User: The target is a peptidase S1 from Cyanophyceae, possibly just one domain of it, and the binder is a 91-residue minibinder.

Target: MRSLYGRLSILLLATLSATPVLSQGSNFDKLTLSLGFPQNSGLVAGYTGGSYSLSSIANKDDHGQACIGFGDETPDHIMVLEQDFSNLSVLVNTGGKDTTLVIQGPQGNSNQGNMRCGDDTGSSKDASVEDSSWQAGTYKIWVGSFEAGQQWDYTLTVRE

Starting binder: ARISLKIVFKVFFKLFKKIKKKNNKTKNIKTIKKFIFTFNIRKLIRKAKKEVIKYLKKRNIKITPTTRKTIKEYIRFLIKKFIKKSLSLLP

Backbone model:
Amino acid sequence: MRSLYGRLSILLLATLSATPVLSQGSNFDKLTLSLGFPQNSGLVAGYTGGSYSLSSIANKDDHGQACIGFGDETPDHIMVLEQDFSNLSVLVNTGGKDTTLVIQGPQGNSNQGNMRCGDDTGSSKDASVEDSSWQAGTYKIWVGSFEAGQQWDYTLTVRE
Amino acid sequence: ARISLKIVFKVFFKLFKKIKKKNNKTKNIKTIKKFIFTFNIRKLIRKAKKEVIKYLKKRNIKITPTTRKTIKEYIRFLIKKFIKKSLSLLP
Repeated sequence: MRSLYGRLSILLLATLSATPVLSQGSNFDKLTLSLGFPQNSGLVAGYTGGSYSLSSIANKDDHGQACIGFGDETPDHIMVLEQDFSNLSVLVNTGGKDTTLVIQGPQGNSNQGNMRCGDDTGSSKDASVEDSSWQAGTYKIWVGSFEAGQQWDYTLTVRE
Repeated sequence: ARISLKIVFKVFFKLFKKIKKKNNKTKNIKTIKKFIFTFNIRKLIRKAKKEVIKYLKKRNIKITPTTRKTIKEYIRFLIKKFIKKSLSLLP
């Protein structure tokens, strides 16, 4: 009886440790946006950190801009666009910290070439991405720091 | 401040040539990508800043706290340009 309990416990532990897939989640809050969304719907918060090179996701975006910075391998935010948008700006606000931004999507037809990268906003070191065509779908967003391991609080704002 | 930026660029360019020569010895795009993925930007900034300050001291150029900040920021700018150029050359 005692050896049977020990073997049965080992089998239960083995089955509990066989989880197939972690959820495709994000480190911080998600965005779900429809055309004409109110300003509050386009605002999330997070913080930077980590040593994962964001250039591991892509070397450059669809416009040839390099994807730089360091962060977490897990996306910081998920953005769901419920319709096509003719213009969106994604802005990181830290008060001028040297942040970077990598956006991948939409998911589904994810051959190469679905990348948008940014690391400055005019003369500000706050990262931004602006583009004139965004298909409906799900996007992964990474907010990085130019130097690895920098932990800065940010807000991320999506605007039409 | 303009004189300091020219000197900073000259010293950084020498360091950049050393980095490029070392990477070219191993040859290929895979080596460049590996270098960028493992690149310690903080360590490179410190090394480049140290070399610039050494160069300025050797020439009896006064180094103020403002000059040190300007040197650091310009080095960061040059390193960022180097990394962006290197990544843009990869597939």

What is the site like?

Reply: It is mostly loops, with helical S55 and S56. The target offers nonpolar surface at A66, I68, F70 and F146, acidic groups at D98, D119, D120 and E147, and a polar edge around N59 and K60. The binder meets it mainly with helix 4, helped by helices 2 and 3 and its tail. Structures and binding changes here are a model's predictions for each variant's interface, not measurements.

User: The starting binder is our template, meaning the best design so far. What does I83V+L87R do?

Reply: It is predicted to weaken binding sharply. In binder helix 4, I83 rests on target F146, and L87 on S55, N59 and A66. The variant has no reliable pose, so I can only infer that shortening one nonpolar side chain or charging the other spoils the fit.

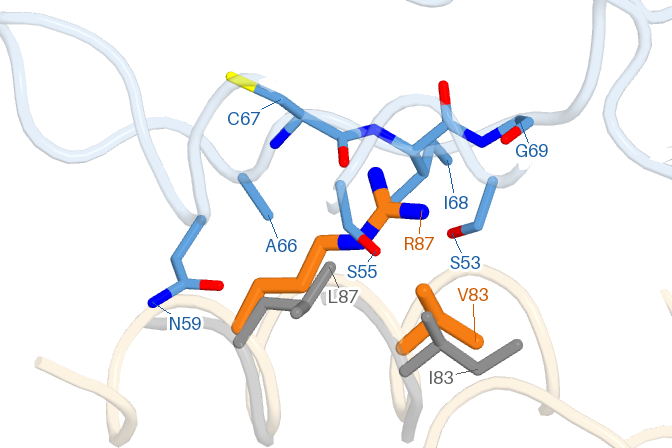
I83V+L87R overlaid on the template's pose near target S55, N59, A66 and I68, with old side chains gray, new ones orange and target residues blue. These views use one predicted model apiece and draw its polar contacts as dashes; a bond that most other predictions lack is treated as absent in the text.

User: What about L87A+L90T?

Reply: Expected affinity falls steeply, and no clear pose emerges. Alanine lacks the reach of L87. In the binder's tail, L90 lies against target N59 and makes a backbone hydrogen bond with K60. Both edits remove nonpolar bulk, which may be the cost.

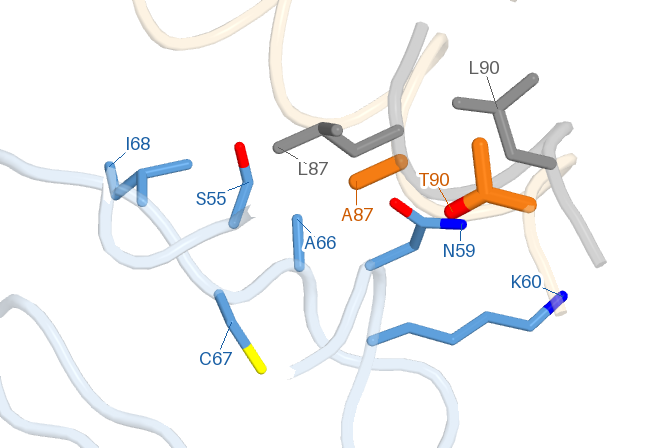
L87A+L90T overlaid on the template's pose near target S55, N59, K60 and A66.

User: And F37A+L87H+P91T?

Reply: This underperforms badly in silico. F37A removes the helix 2 ring covering target S55 and S56, L87H introduces a polar ring, and P91T replaces the terminal residue whose backbone bonds with N59. Without a dependable pose, I cannot separate their effects.

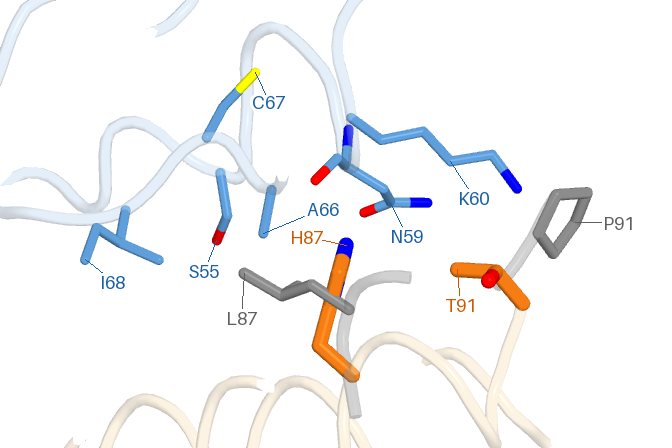
L87H+P91T overlaid on the template's pose near target N59, K60 and A66.

User: How does E73P+P91L fare?

Reply: Predicted binding is far weaker, with placement uncertain. Binder E73 forms a salt bridge with target K125; proline cannot, and may also kink helix 4. P91L could contribute by shifting the tail beside N59.

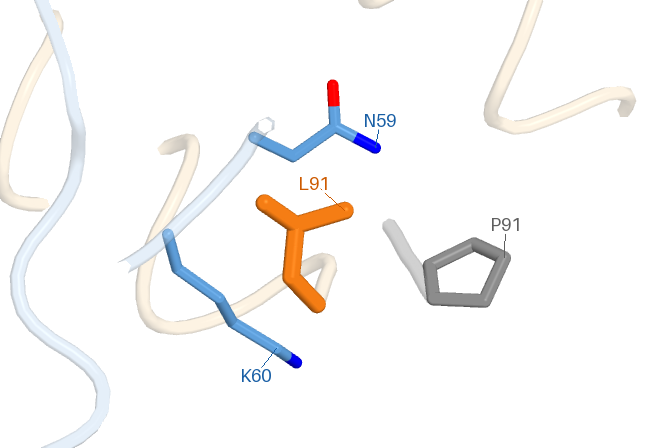
P91L overlaid on the template's pose near target N59 and K60.

User: What happens with F37I+F39V?

Reply: It is predicted to strengthen binding greatly and becomes the template. Binder residue 37 trades contact with target S55 and S56 for S53, while binder K33 now leans on S55. Loop residue 39 only grazes target F70, before and after. Smaller aliphatic side chains may let this region settle closer, though neither edit is isolated.

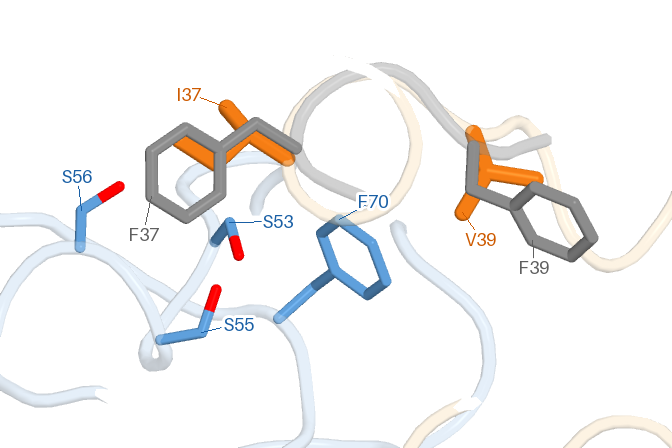
F37I+F39V with target S53, S55, S56 and F70.

User: What about R42F+I79Q?

Reply: The pair is expected to reduce affinity heavily, and gives no trustworthy pose. R42, in binder helix 3, only brushes target E147 and Q150, as I79 in helix 4 does F146. Such light contacts explain little, though losing a positive charge near E147 or a nonpolar group near F146 could matter.

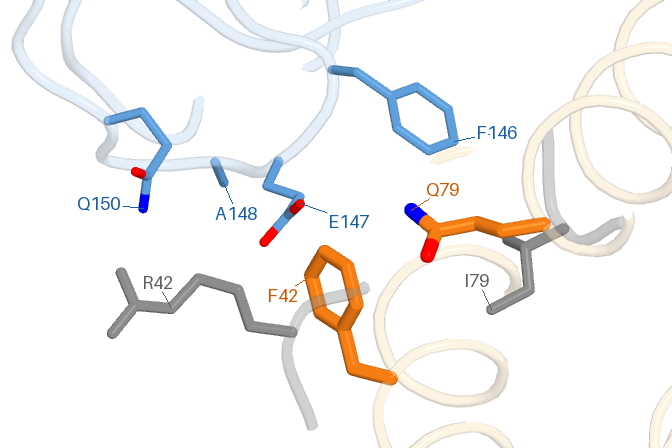
R42F+I79Q overlaid on the template's pose near target F146, E147 and Q150.

User: And I36V+I41P+S88N?

Reply: It underperforms the template in silico. At the start of helix 3, residue 41 moves from target F146 and E147 to F70 and F146. Binder N40 gains a hydrogen bond to A148, and I37 one to S53, while N88 keeps the backbone bond with K60. However, V36 loses its light contacts and binder K33 releases S55 and N59, which may outweigh the gains.

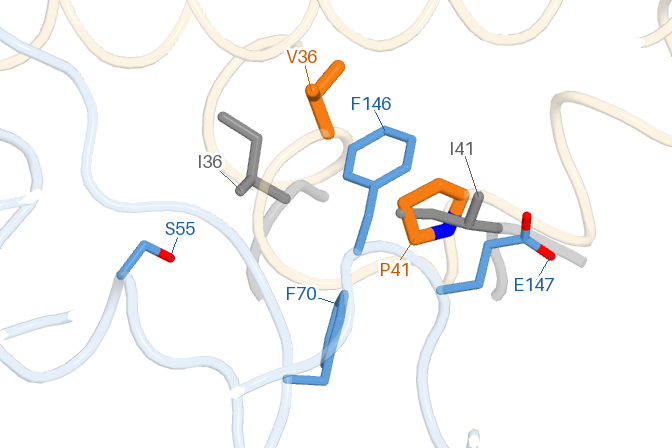
I36V+I41P with target S55, F70, F146 and E147.

User: How about R76E+L87I?

Reply: A large drop in affinity is predicted, and the pose is uncertain. R76, in helix 4, lies on target F146 and pairs with E147, which glutamate would probably repel. Isoleucine keeps position 87 nonpolar but branches nearer the backbone, so its shape may also fit poorly.

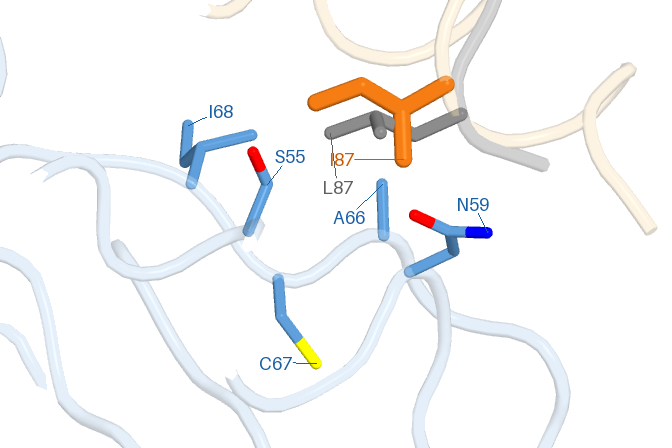
L87I with target S55, N59, A66 and I68.

User: What does R42Q+K84L do?

Reply: It performs far worse in silico, with no settled pose. K84 does two jobs from helix 4: its carbon chain lies on target A66 and I68, and its amine pairs with D119. Leucine could do only the first. R42Q removes another positive charge near E147, so either loss may count.

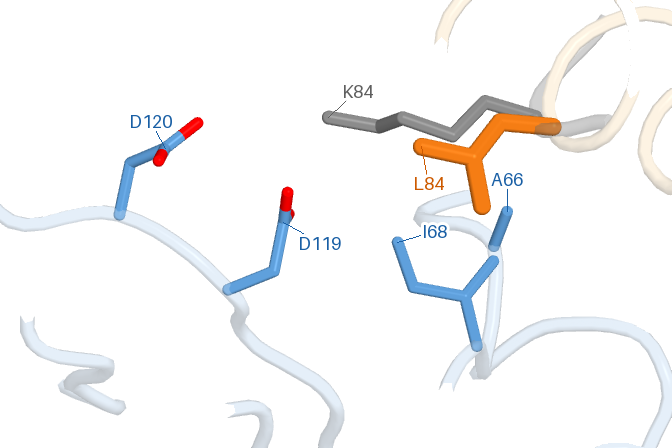
K84L overlaid on the template's pose near target A66, I68, D119 and D120.

User: And I41P+S86L?

Reply: This is expected to enhance affinity and becomes the template. P41 again meets target F70 and F146, and binder N40 bonds to the A148 backbone. This time binder K33 swaps its packing on S55 for a hydrogen bond, although S88 loses its bond to K60. Proline often suits a helix's first turn. Residue 86 makes no lasting target contact either way, but leucine might steady helix 4, so the credit stays open.

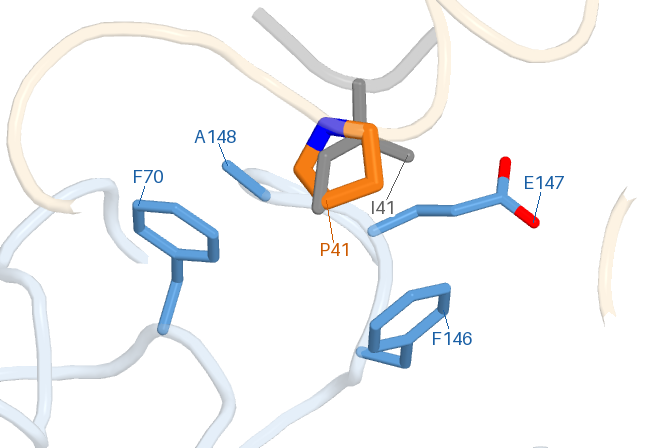
I41P with target F70, F146, E147 and A148.

User: What about K6R+K57R+S88N?

Reply: Predicted binding is essentially unchanged, so the template stays. The arginines, in helices 1 and 3, preserve charge away from the target. N88 adds only glancing contacts with target G64 and A66 to the one serine has with K60.

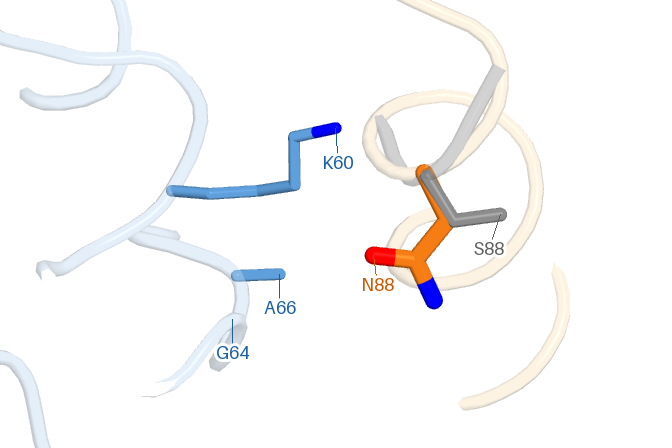
S88N with target K60, G64 and A66.

User: And K34R+S88N?

Reply: It ties with the template in silico. Residue 34, in helix 2, keeps its charge and has no steady target contact. N88 merely skims K60 and G64.

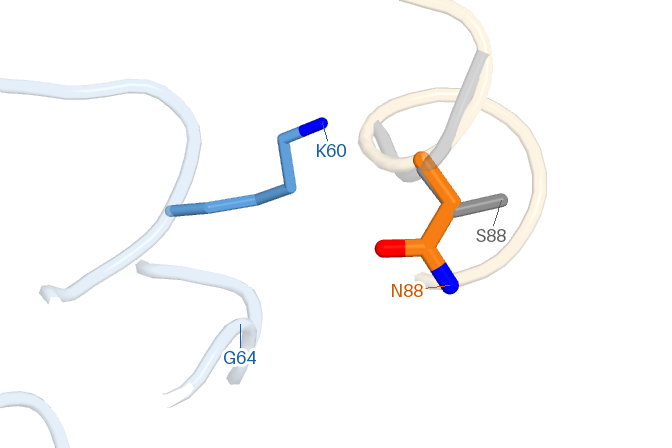
S88N with target K60 and G64.

User: How does I37T+P41T+S88N do?

Reply: Expected affinity stays about level. T37 still sits on target S53, and N88 remains peripheral. T41 keeps F70 and F146 and adds hydrogen bonds to the backbone of F146 and A148. Binder R42 gains contact with Q150 and I79 with F146, but N40 lets go of A148, so the changes may cancel.

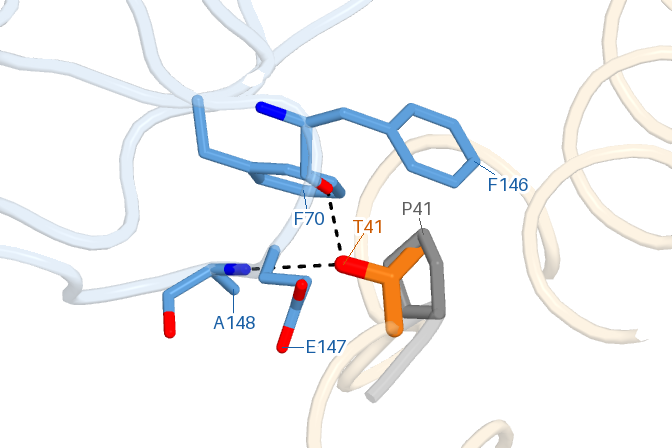
P41T with target F70, F146, E147 and A148.

User: What about P41L+E73K+I79M?

Reply: That is predicted to weaken binding. M79 reaches target F146 more fully, but L41 loses F70, binder N40 loses A148, and R76 leaves F146. K73 also gives up the salt bridge with target K125, now a like charge. These losses plausibly exceed the gain.

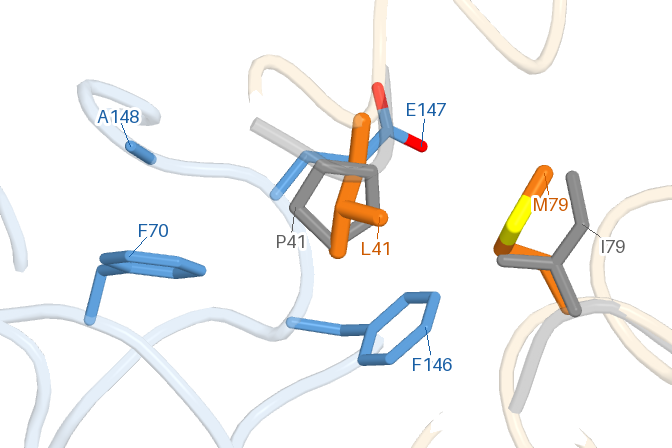
P41L+I79M with target F70, F146, E147 and A148.

User: And I36V+S88N?

Reply: No real change in affinity is predicted. V36, in helix 2, keeps faint contacts with target S53, S55 and F70, N88 brushes K60 and G64, and binder K33 drops a hydrogen bond to S55. This pair accompanied I41P in an earlier setback, so its effect may depend on the surrounding sequence.

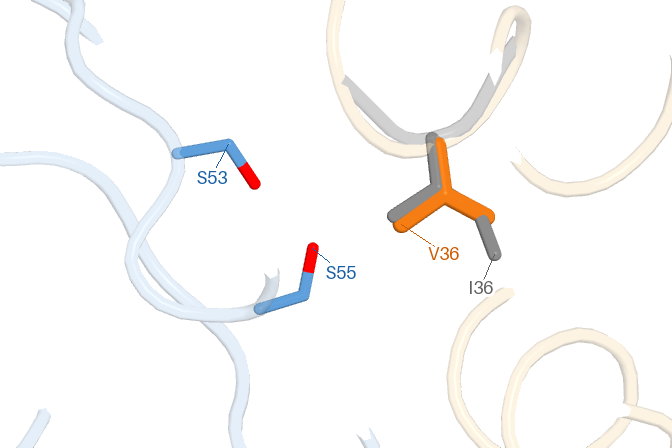
I36V with target S53 and S55.

User: What does R76H+L87K do?

Reply: Modelled binding weakens drastically, leaving no credible pose. Histidine is shorter than arginine and mostly neutral, so it probably cannot keep the bridge to target E147. Lysine brings charge where leucine nestles against S55, N59 and A66.

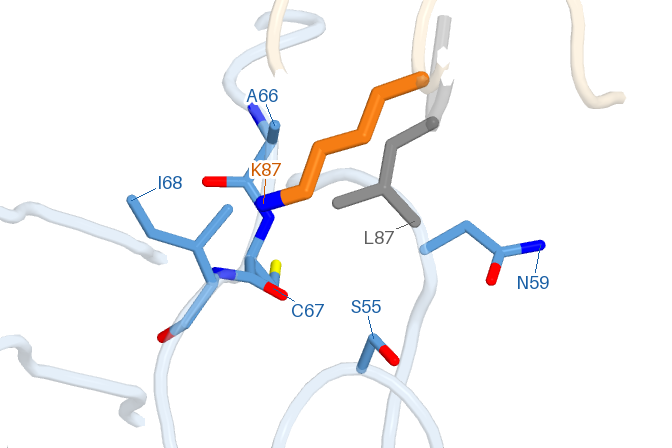
L87K overlaid on the template's pose near target S55, N59 and A66.

User: How about V11P+I19V+K49T?

Reply: It outperforms the template in silico and replaces it. Residues 11 and 19 lie in helix 1 and residue 49 in helix 3, all without steady target contact before or after. The contacts do not explain the gain; an effect on the binder's own fold is possible.

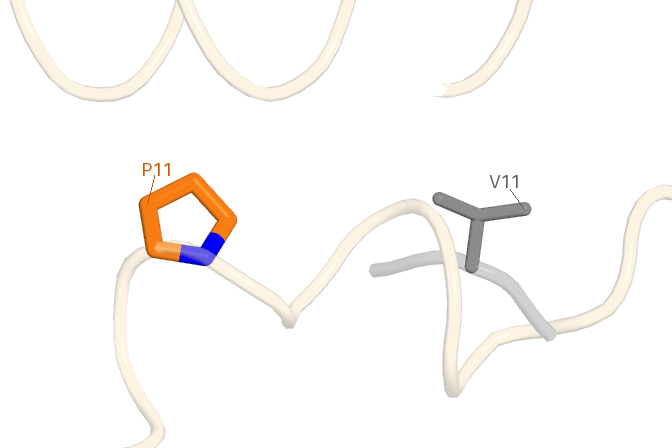
V11P, with the old binder overlaid on the new pose and no target residue near enough to draw.

User: And K25V+I29P+S88N?

Reply: Predicted affinity hardly moves, and the template stands. Residues 25 and 29, in helix 2, stay clear of the target, while N88 grazes K60 and G64. New contacts from binder R42 to Q150 and R76 to D98 bring no evident benefit.

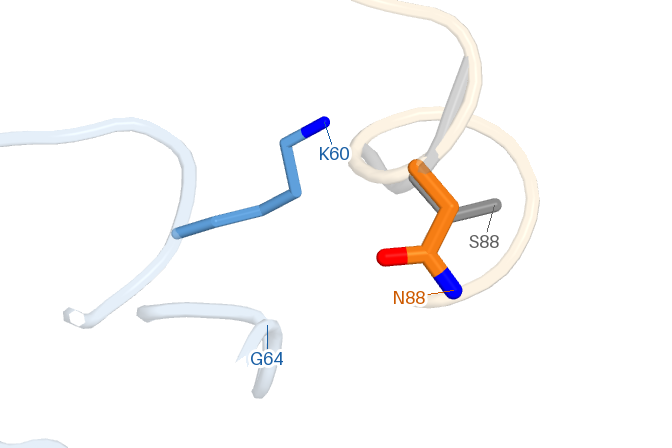
S88N beside target K60 and G64.

User: Which design is best overall?

Reply: The one carrying V11P+I19V+F37I+F39V+I41P+K49T+S86L. It far outperforms the start in silico, with a confidently predicted interface.

Final binder: ARISLKIVFKPFFKLFKKVKKKNNKTKNIKTIKKFIITVNPRKLIRKATKEVIKYLKKRNIKITPTTRKTIKEYIRFLIKKFIKKLLSLLP

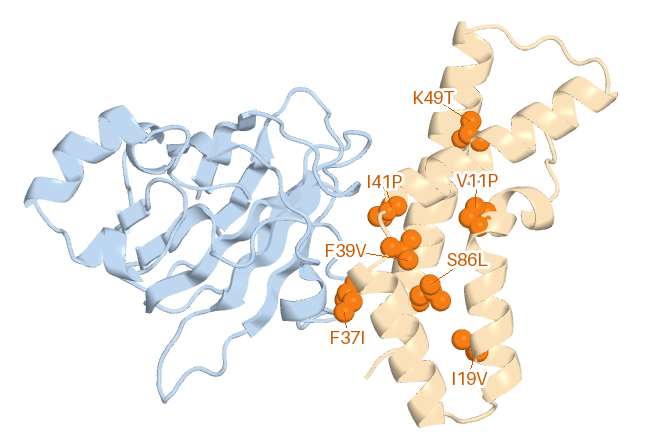
The final complex, with the target pale blue, the binder pale orange and side chains that differ from the start as orange spheres.

User: What does this target want from a binder?

Reply: The predictions favor a helix 4 that combines charge with nonpolar packing. Long, positive side chains at binder positions 76, 80 and 84 reach target E147, D98 and D119 while lying across F146, I68 and A66, and acidic E73 answers K125. Binder I83 covers F146, L87 fits against S55, N59 and A66, and the L90 and P91 tail holds the N59 and K60 edge.

Alongside, they favor compact side chains: isoleucine or threonine at 37 against target S53, valine at 39, and proline or threonine at 41 against F70 and F146. Binder K33, N40 and R42 supply hydrogen bonds to S55 and N59, A148, and Q150 respectively. Position 88 accepts serine or asparagine.

They argue against replacing L87, even with isoleucine, or removing or reversing the charges at 42, 73, 76 and 84. Each such edit comes with others, so these are patterns rather than isolated effects.